# A minibinder for a TonB C-terminal domain-containing protein

The target, from a TonB C-terminal domain-containing protein of unclassified Gemmatimonadota, has this sequence: MRTVAAAALFAVTGCLFGRHRAAREGLPPPPCVGDTAVYTAADSSVSPPRPKLPIAPPQEFAASRMTVEGIVEPDGAVRQSRVVVSGGAAADSQLVAALRQTSFRPAVRHGCAVRFALPVTVSVF

We start from this 84-residue minibinder: QKNPVAFAFILIVKFKDGTEKDILVTVDKNGRLKLYEFDDDSPPKLLKEFFVPGLADIAKNKKPSSKTIQKIVDAVEKALKELQ

Structure prediction before any mutation:
């Protein structure tokens, strides 16, 4: 019983160590339970999200710059976005689609994932 | 001395050689910019850190105006050109 209990305790401890090791190795943080607020960088307790792979830029756009704001969910998906500075209708649609296809490491507040309003700007030079 | 971040965004940059890079830009309340590069399996790497004067919207804890964002992007582009 003590040996089995020690193994069970080690397995539970291993899950805790696994979460710690997995966070170091890139496993996503758990969502903050009950927190549905949309954060921004103005909250100093929140680290910004970042894309796991490069976001595909629009092929061409009319302005020198364009900006779309995506809401990065705790699971790293963007399901809502808005055009802040238009690059033209086609470019806007392309960047919105690119954000929907991009997986993010979510914003983190106090060790768990929160929703974050993330501006994404494209600049050509 | 560390100041609270007031604004952050992703800048997608297309370089002359055809490469494309995602840069995380953070701006603190004093107008200090930090540029980070990253990939999916490591922490963001600080590329450059510098001060941009005249970002009054940031200092007043306001949502940045389009003029302020333009100044920030201009400064980031200049800094990235200097790294090339």
């Amino acid at each position: 019983m003590r040996t089995v209990a020690a193994a069970a305790l080690f397995a539970v401890t291993g899950c805790l160590f696994g979460r710690h090791r997995a966070a170091r190795e890139g496993l996503p943080p758990p969502p903050c339970v009950g927190d549905t607020a949309v954060y921004t960088a103005a909250d100093s307790s929140v680290s910004p999200p970042r894309p796991k792979l490069p976001i595909a830029p629009p092929q061409e756009f009319a302005a020198s710059r364009m900006t779309v704001e995506g809401i990065v969910e705790p699971d790293g998906a963007v399901r809502q976005s808005r055009v802040v500075v238009s690059g033209g209708a086609a470019a806007d649609s392309q960047l919105v689609a690119a954000l929907r296809q991009t997986s993010f490491r979510p914003a983190v507040r106090h060790g768990c994932a929160v929703r974050f309003a993330l501006p994404v700007t494209v600049s050509v030079f | 001395q560390k100041n609270p971040v007031a604004f952050a965004f992703i800048l997608i940059v297309k370089f002359k050689d055809g490469t494309e890079k995602d840069i995380l830009v953070t701006v603190d309340k004093n107008g200090r910019l930090k540029l980070y590069e990253f990939d999916d399996d490591s922490p963001p790497k600080l590329l450059k850190e510098f001060f941009v004067p005249g970002l009054a919207d940031i200092a007043k804890n306001k949502k940045p105006s389009s003029k302020t964002i333009q100044k920030i992007v201009d400064a980031v582009e200049k800094a990235l050109k200097e790294l090339q």

The site centres on a target strand running from Ala117 to Val124, with which the binder's first strand pairs backbone to backbone. The target's proline-rich loop, around Pro48 to Pro58, meets the binder's first two strands and a loop, while target Arg65 and Phe125 meet its second helix.

All structures and binding outcomes here are computed predictions, and none has been measured. We compare each mutant with the baseline, the best design so far.

1. If the binder undergoes Pro64Asn, its complex with the target is predicted to form more readily. The loop proline has no lasting contact, whereas asparagine hydrogen-bonds to target Glu69 and the backbone of Ala117, and rests against Pro119. Binder Lys63 also loses its closeness to the like-charged target Arg82. The amide's new bonds and the reduced repulsion may both help, and we carry this swap forward.

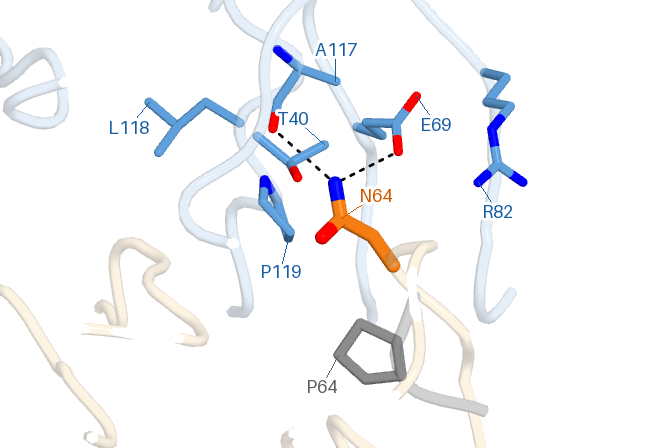
Pro64Asn, with the old binder laid onto the new pose, shows the old side chain in gray, the new in orange, and target residues including Glu69, Ala117 and Pro119 in blue. In every panel, a dashed line is a polar contact in that particular model; some don't hold up in repeat predictions, and the text doesn't count them.

2. Under Leu11Pro, interaction with the target is predicted to be strongly disfavoured. The leucine lies in the middle of the binder's first strand, against target Thr121, and the mutant cannot be placed reliably on the target. Proline lacks a backbone NH and restricts the chain's shape, so it probably distorts the pairing strand.

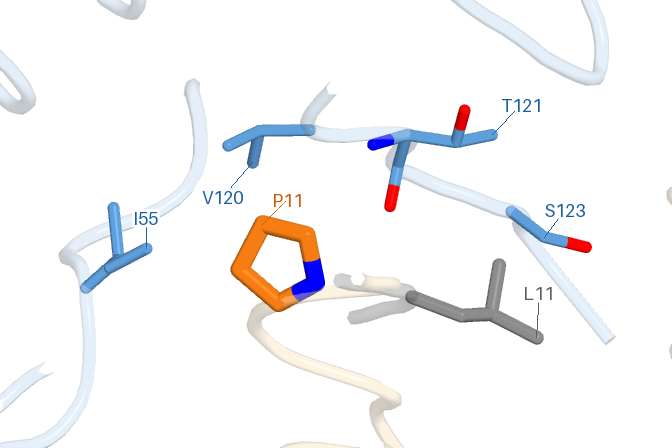
Leu11Pro is laid onto the earlier pose, near target Val120 and Thr121.

3. Compared with the baseline, the binder carrying Phe9Pro shows a large loss of predicted affinity. This first-strand phenylalanine covers target Pro119 and Thr121, while proline reaches only Pro119. Next door, binder Ile10 loses target Val120. The second helix picks up contacts, but these apparently cannot make up for a missing ring and a disturbed strand.

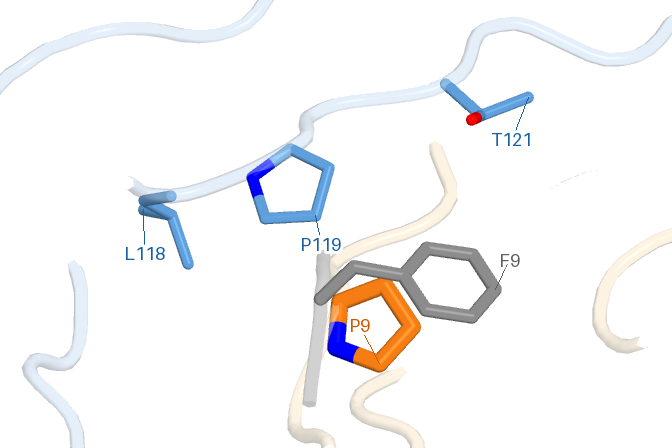
Phe9Pro is shown with target Leu118, Pro119 and Thr121.

4. The Ile10Leu mutant's predicted affinity sinks below the baseline. The first strand keeps its backbone bonds to target Pro119 and Thr121, and the side chain still meets Pro51 and Val120, but it trades Leu118 for Ile55. Isoleucine branches next to the backbone, which suits strands and may fit this hydrophobic patch better.

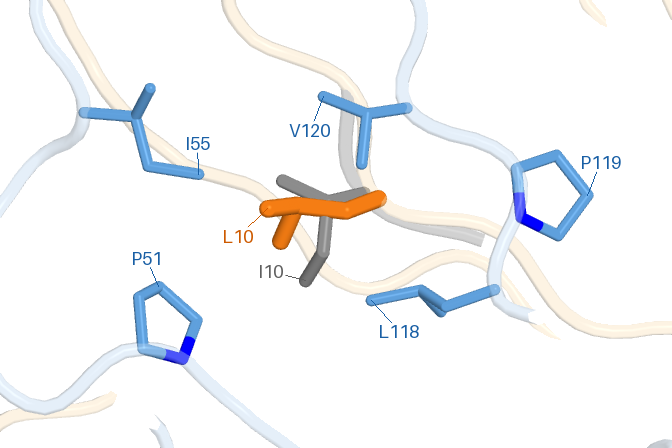
Ile10Leu is shown among target Pro51, Ile55, Leu118 and Val120.

5. When Asp40Lys is introduced, the modelled complex is weaker. From a binder loop, the aspartate holds target Arg105 through a salt bridge and a backbone hydrogen bond. Lysine loses both and lies against target Leu53 instead. The likely cost is replacing an attraction to arginine with a like charge.

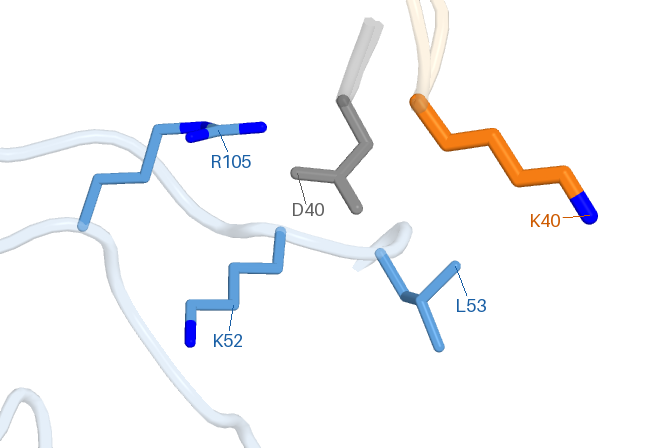
Asp40Lys appears beside target Lys52, Leu53 and Arg105.

6. If the binder undergoes Ser66Leu, the complex is expected to form far less readily. This second-helix serine only grazes target Val84 and Val85. Leucine settles against Val85, but binder Asn64 loses its bond to target Glu69, and binder Ala6 its backbone pairing with target Ala42. The added bulk may push the binder out of position.

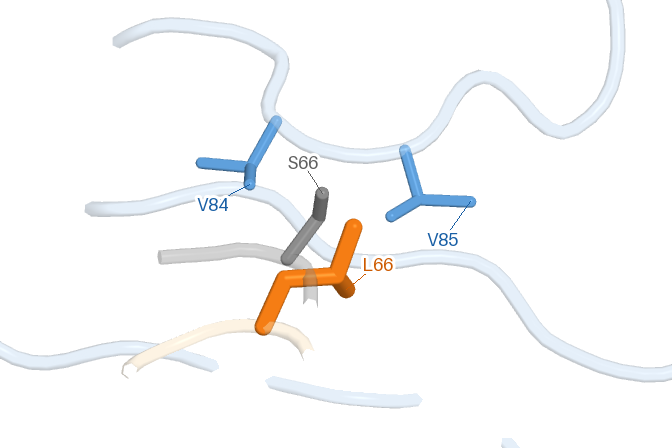
Ser66Leu is shown with target Val84 and Val85.

7. Under Val73Thr, interaction with the target is predicted to be favoured. Both side chains sit on the second helix against target Arg65, so the contacts do not explain the gain. Threonine has nearly the same shape but carries a hydroxyl, which may suit these charged surroundings. The baseline now carries Pro64Asn/Val73Thr.

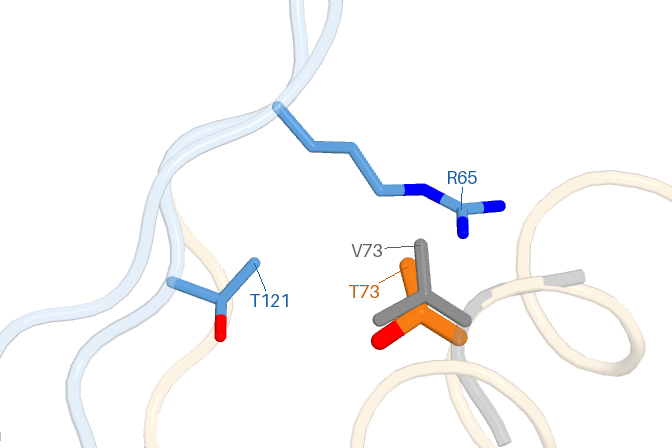
Val73Thr appears beside target Arg65 and Thr121.

8. Compared with that baseline, the binder carrying Glu20Thr shows a gain in predicted affinity. Either residue touches target Pro57 from the second strand. Binder Ile12 and Lys14 actually lose some packing, so the contacts offer no clear reason, though threonine's preference for strands may steady the sheet. We continue with Glu20Thr/Pro64Asn/Val73Thr.

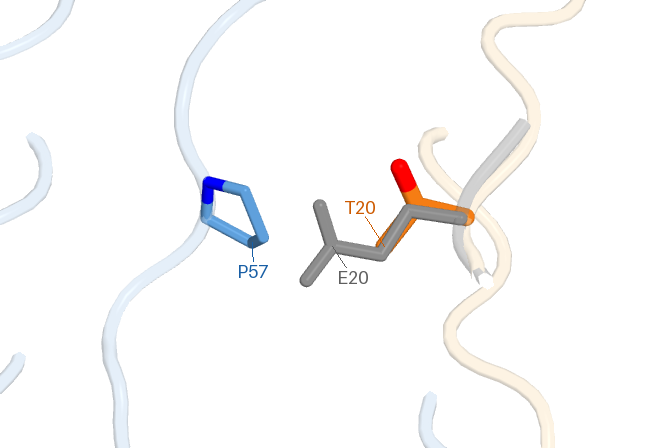
Glu20Thr is shown with target Pro57.

9. The Val13Lys mutant's computed affinity falls below the baseline. Like valine, lysine touches target Phe125 from the first strand, but binder Phe15 and Leu80 both lose their hold on that ring. Despite new contacts elsewhere, a long, charged side chain seems to unsettle this hydrophobic cluster.

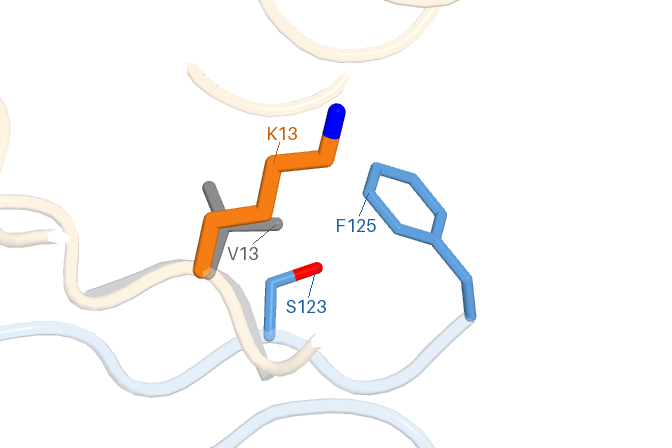
Val13Lys appears with target Ser123 and Phe125.

10. When Leu11Pro is introduced again, now on the updated baseline, the predicted complex is far weaker. Where leucine rests on target Thr121, proline once more leaves us without a trustworthy bound arrangement. The two added threonines evidently cannot offset what is probably a broken strand.

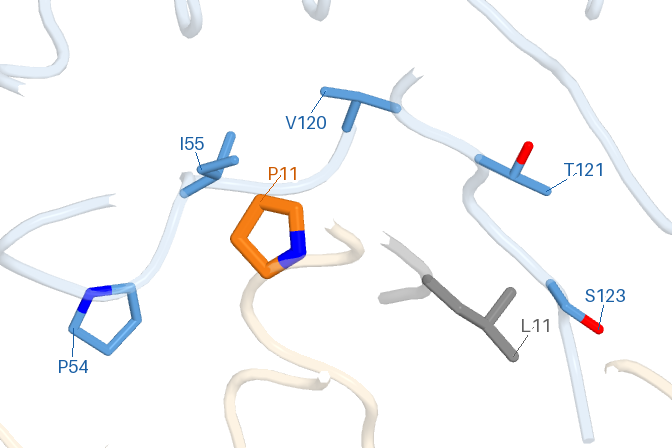
Leu11Pro is laid onto the earlier pose, near target Ile55, Thr121 and Ser123.

11. If the binder undergoes Phe15Ile, the complex is predicted to form much less readily. This first-strand phenylalanine lies against target Phe125, while isoleucine finds no stable partner. Neighbouring binder Lys14 also loses hydrogen bonds to the backbones of target Pro58 and Phe125. The contact between the rings may therefore secure this end of the strand pairing.

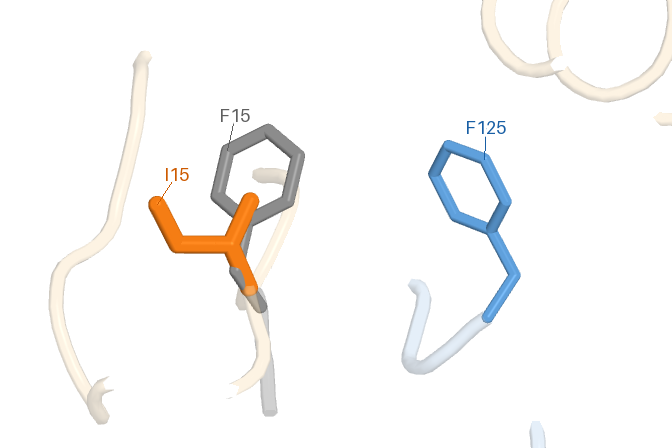
Phe15Ile is shown with target Phe125.

12. Under Gln70Asn, the predicted interaction is essentially unaffected. The second-helix glutamine hydrogen-bonds to target Arg65, and the shorter asparagine keeps a link through its backbone. Binder Leu24 also gains contact with target Pro48. One bond seems to stand in for the other, and the baseline keeps glutamine.

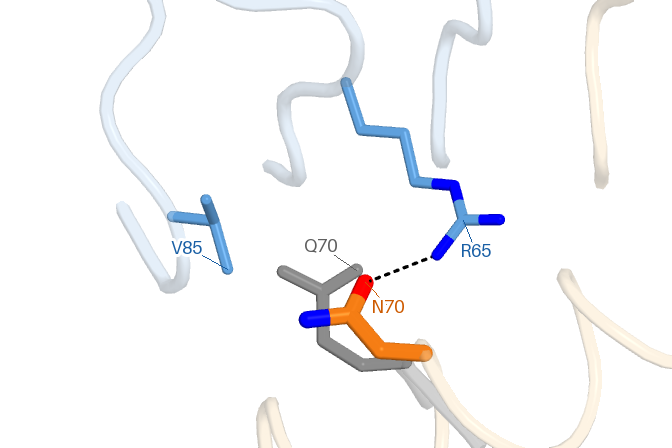
Gln70Asn appears with target Arg65 and Val85.

13. Compared with the baseline, the binder carrying Ile12Pro shows a large loss of computed affinity. This first-strand isoleucine nestles among target Ile55, Val120 and Val122, while its backbone bonds to Thr121 and Ser123. The mutant has no reliable docking position. Proline cannot donate a backbone hydrogen bond, so it probably breaks the pairing at its centre.

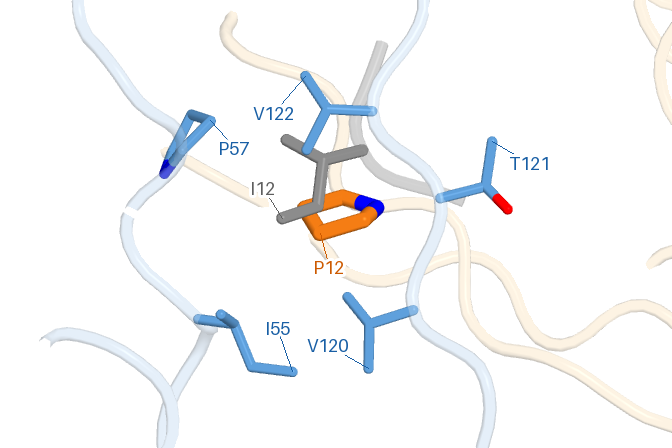
Ile12Pro is shown near target Ile55, Val120, Thr121 and Val122.

14. The Phe38Ile mutant's predicted affinity stays about level with the baseline. Both residues lean on target Arg50 and Pro51 from a binder loop. That suggests a sizeable hydrophobic side chain is enough here, with or without a ring. The phenylalanine stays.

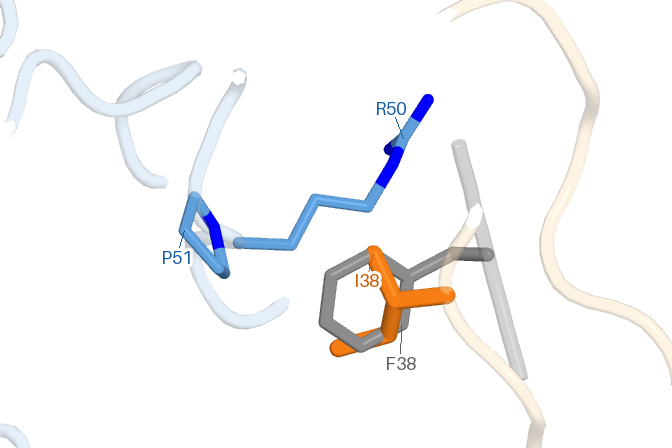
Phe38Ile appears beside target Arg50 and Pro51.

15. When Ile10Phe is introduced, the modelled complex is weaker. Phenylalanine keeps the strand's backbone bonds and the contacts with target Pro51, Leu118 and Val120, and adds Ile55, so lost contacts cannot be the reason. Taken with Ile10Leu, this suggests that isoleucine's shape or strand preference matters more than a longer reach.

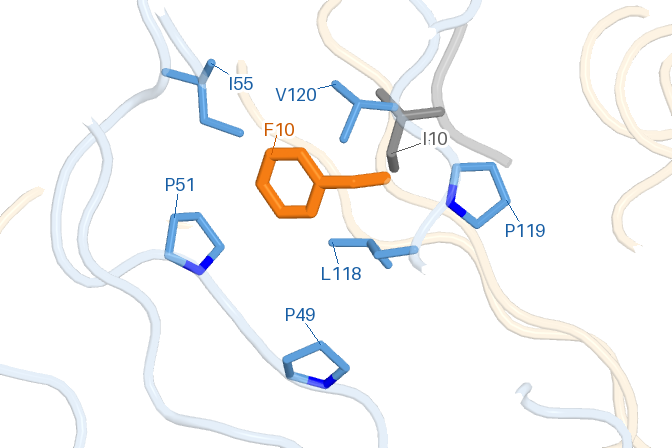
Ile10Phe is shown among target Pro51, Ile55, Leu118 and Val120.

16. If the binder undergoes Leu24Phe, the complex is expected to form less readily. The second-strand leucine just brushes target Pro49. Phenylalanine rests on target Pro48, and binder Ile10 and Ile12 gain contacts with the same loop. These additions do not explain the loss, although the larger ring may be awkward to accommodate.

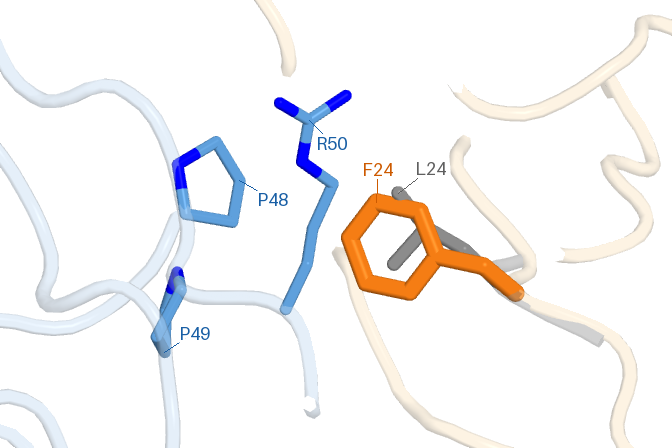
Leu24Phe appears with target Pro48, Pro49 and Arg50.

17. Under Ile12Leu, interaction with the target is predicted to be disfavoured. Leucine preserves the first strand's backbone bonds and still touches target Ile55 and Val122, but it loses Val120. As at binder position 10, moving the branch away from the backbone seems to worsen the fit.

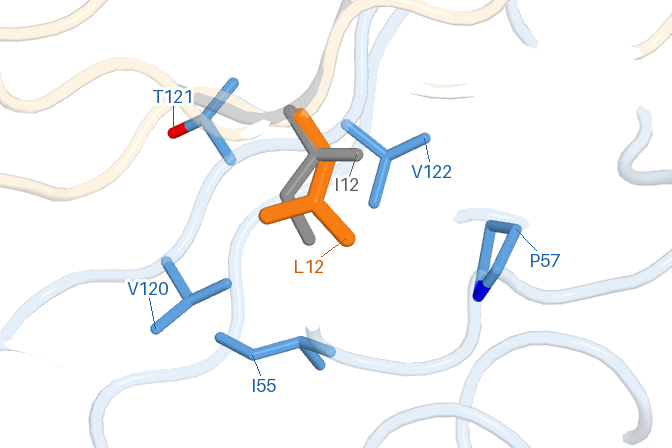
Ile12Leu is shown among target Ile55, Val120 and Val122.

18. The Lys14Leu mutant's computed affinity stays roughly level with the baseline. Lysine's hydrogen bonds to the backbones of target Pro58 and Gln59 give way to leucine's contact with Val124, while the first strand remains paired with target Ser123 and Phe125. Perhaps the exchange balances out, or the backbone does most of the work here. We keep lysine.

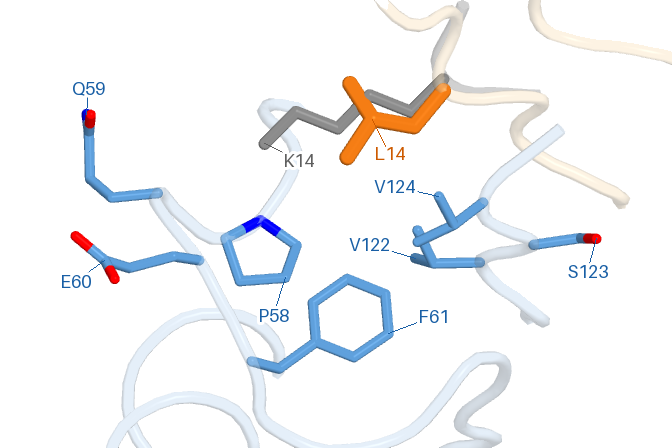
Lys14Leu appears with target Pro58, Gln59, Ser123 and Val124.

19. When Pro44Glu is introduced, the predicted complex is about as tight as before. The loop proline rests against target Arg50, and glutamate forms a salt bridge with it instead. A charge pair must compete with water, so it may be worth no more than the packing it replaces. This swap is not carried forward.

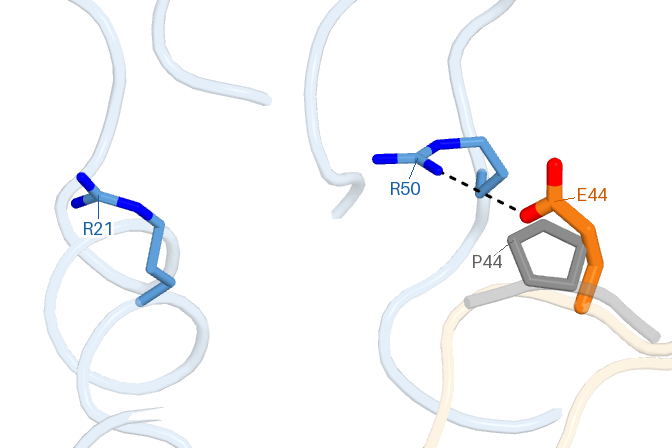
Pro44Glu is shown with target Arg21 and Arg50.

The best design overall is Glu20Thr/Pro64Asn/Val73Thr. Its interface is modelled with confidence, and it is predicted to bind far better than the starting design.

Here is its sequence: QKNPVAFAFILIVKFKDGTTKDILVTVDKNGRLKLYEFDDDSPPKLLKEFFVPGLADIAKNKKNSSKTIQKITDAVEKALKELQ

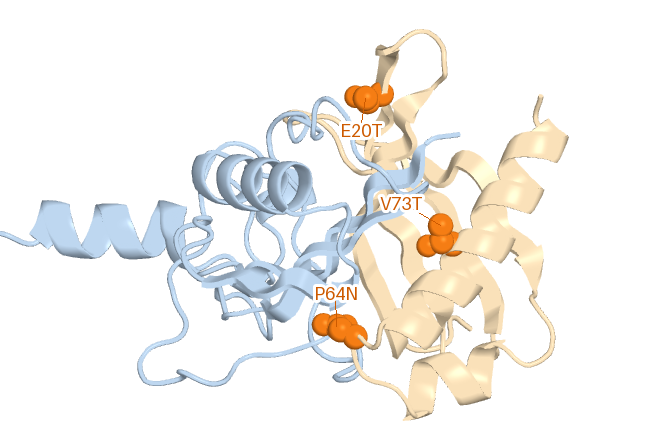
The whole final complex shows the target in pale blue and the binder in pale orange, with side chains that differ from the start as orange spheres.

So what does this target want from a binder? The predictions favour, above all, an unbroken first strand paired along target Pro119 to Phe125. On that binder strand, they prefer isoleucine at 10 and 12, facing the target's hydrophobic patch, with Val13 and an aromatic Phe15 against target Phe125.

Around this core, they favour an acidic binder residue at 40 for target Arg105, a hydrogen-bonding asparagine at 64 for target Glu69 and Ala117, and threonine at binder positions 20 and 73. Binder positions 14, 38, 44 and 70 each tolerate the one alternative tried.

The predictions argue most strongly against proline at binder positions 9, 11 and 12, against isoleucine in place of the ring at 15, and against a bulky leucine in place of the small serine at 66. They also disfavour lysine at 13 or 40 and phenylalanine at 24. An extra contact is no guarantee of a predicted gain, so judge each swap by what happens to the strand pairing and to its neighbours.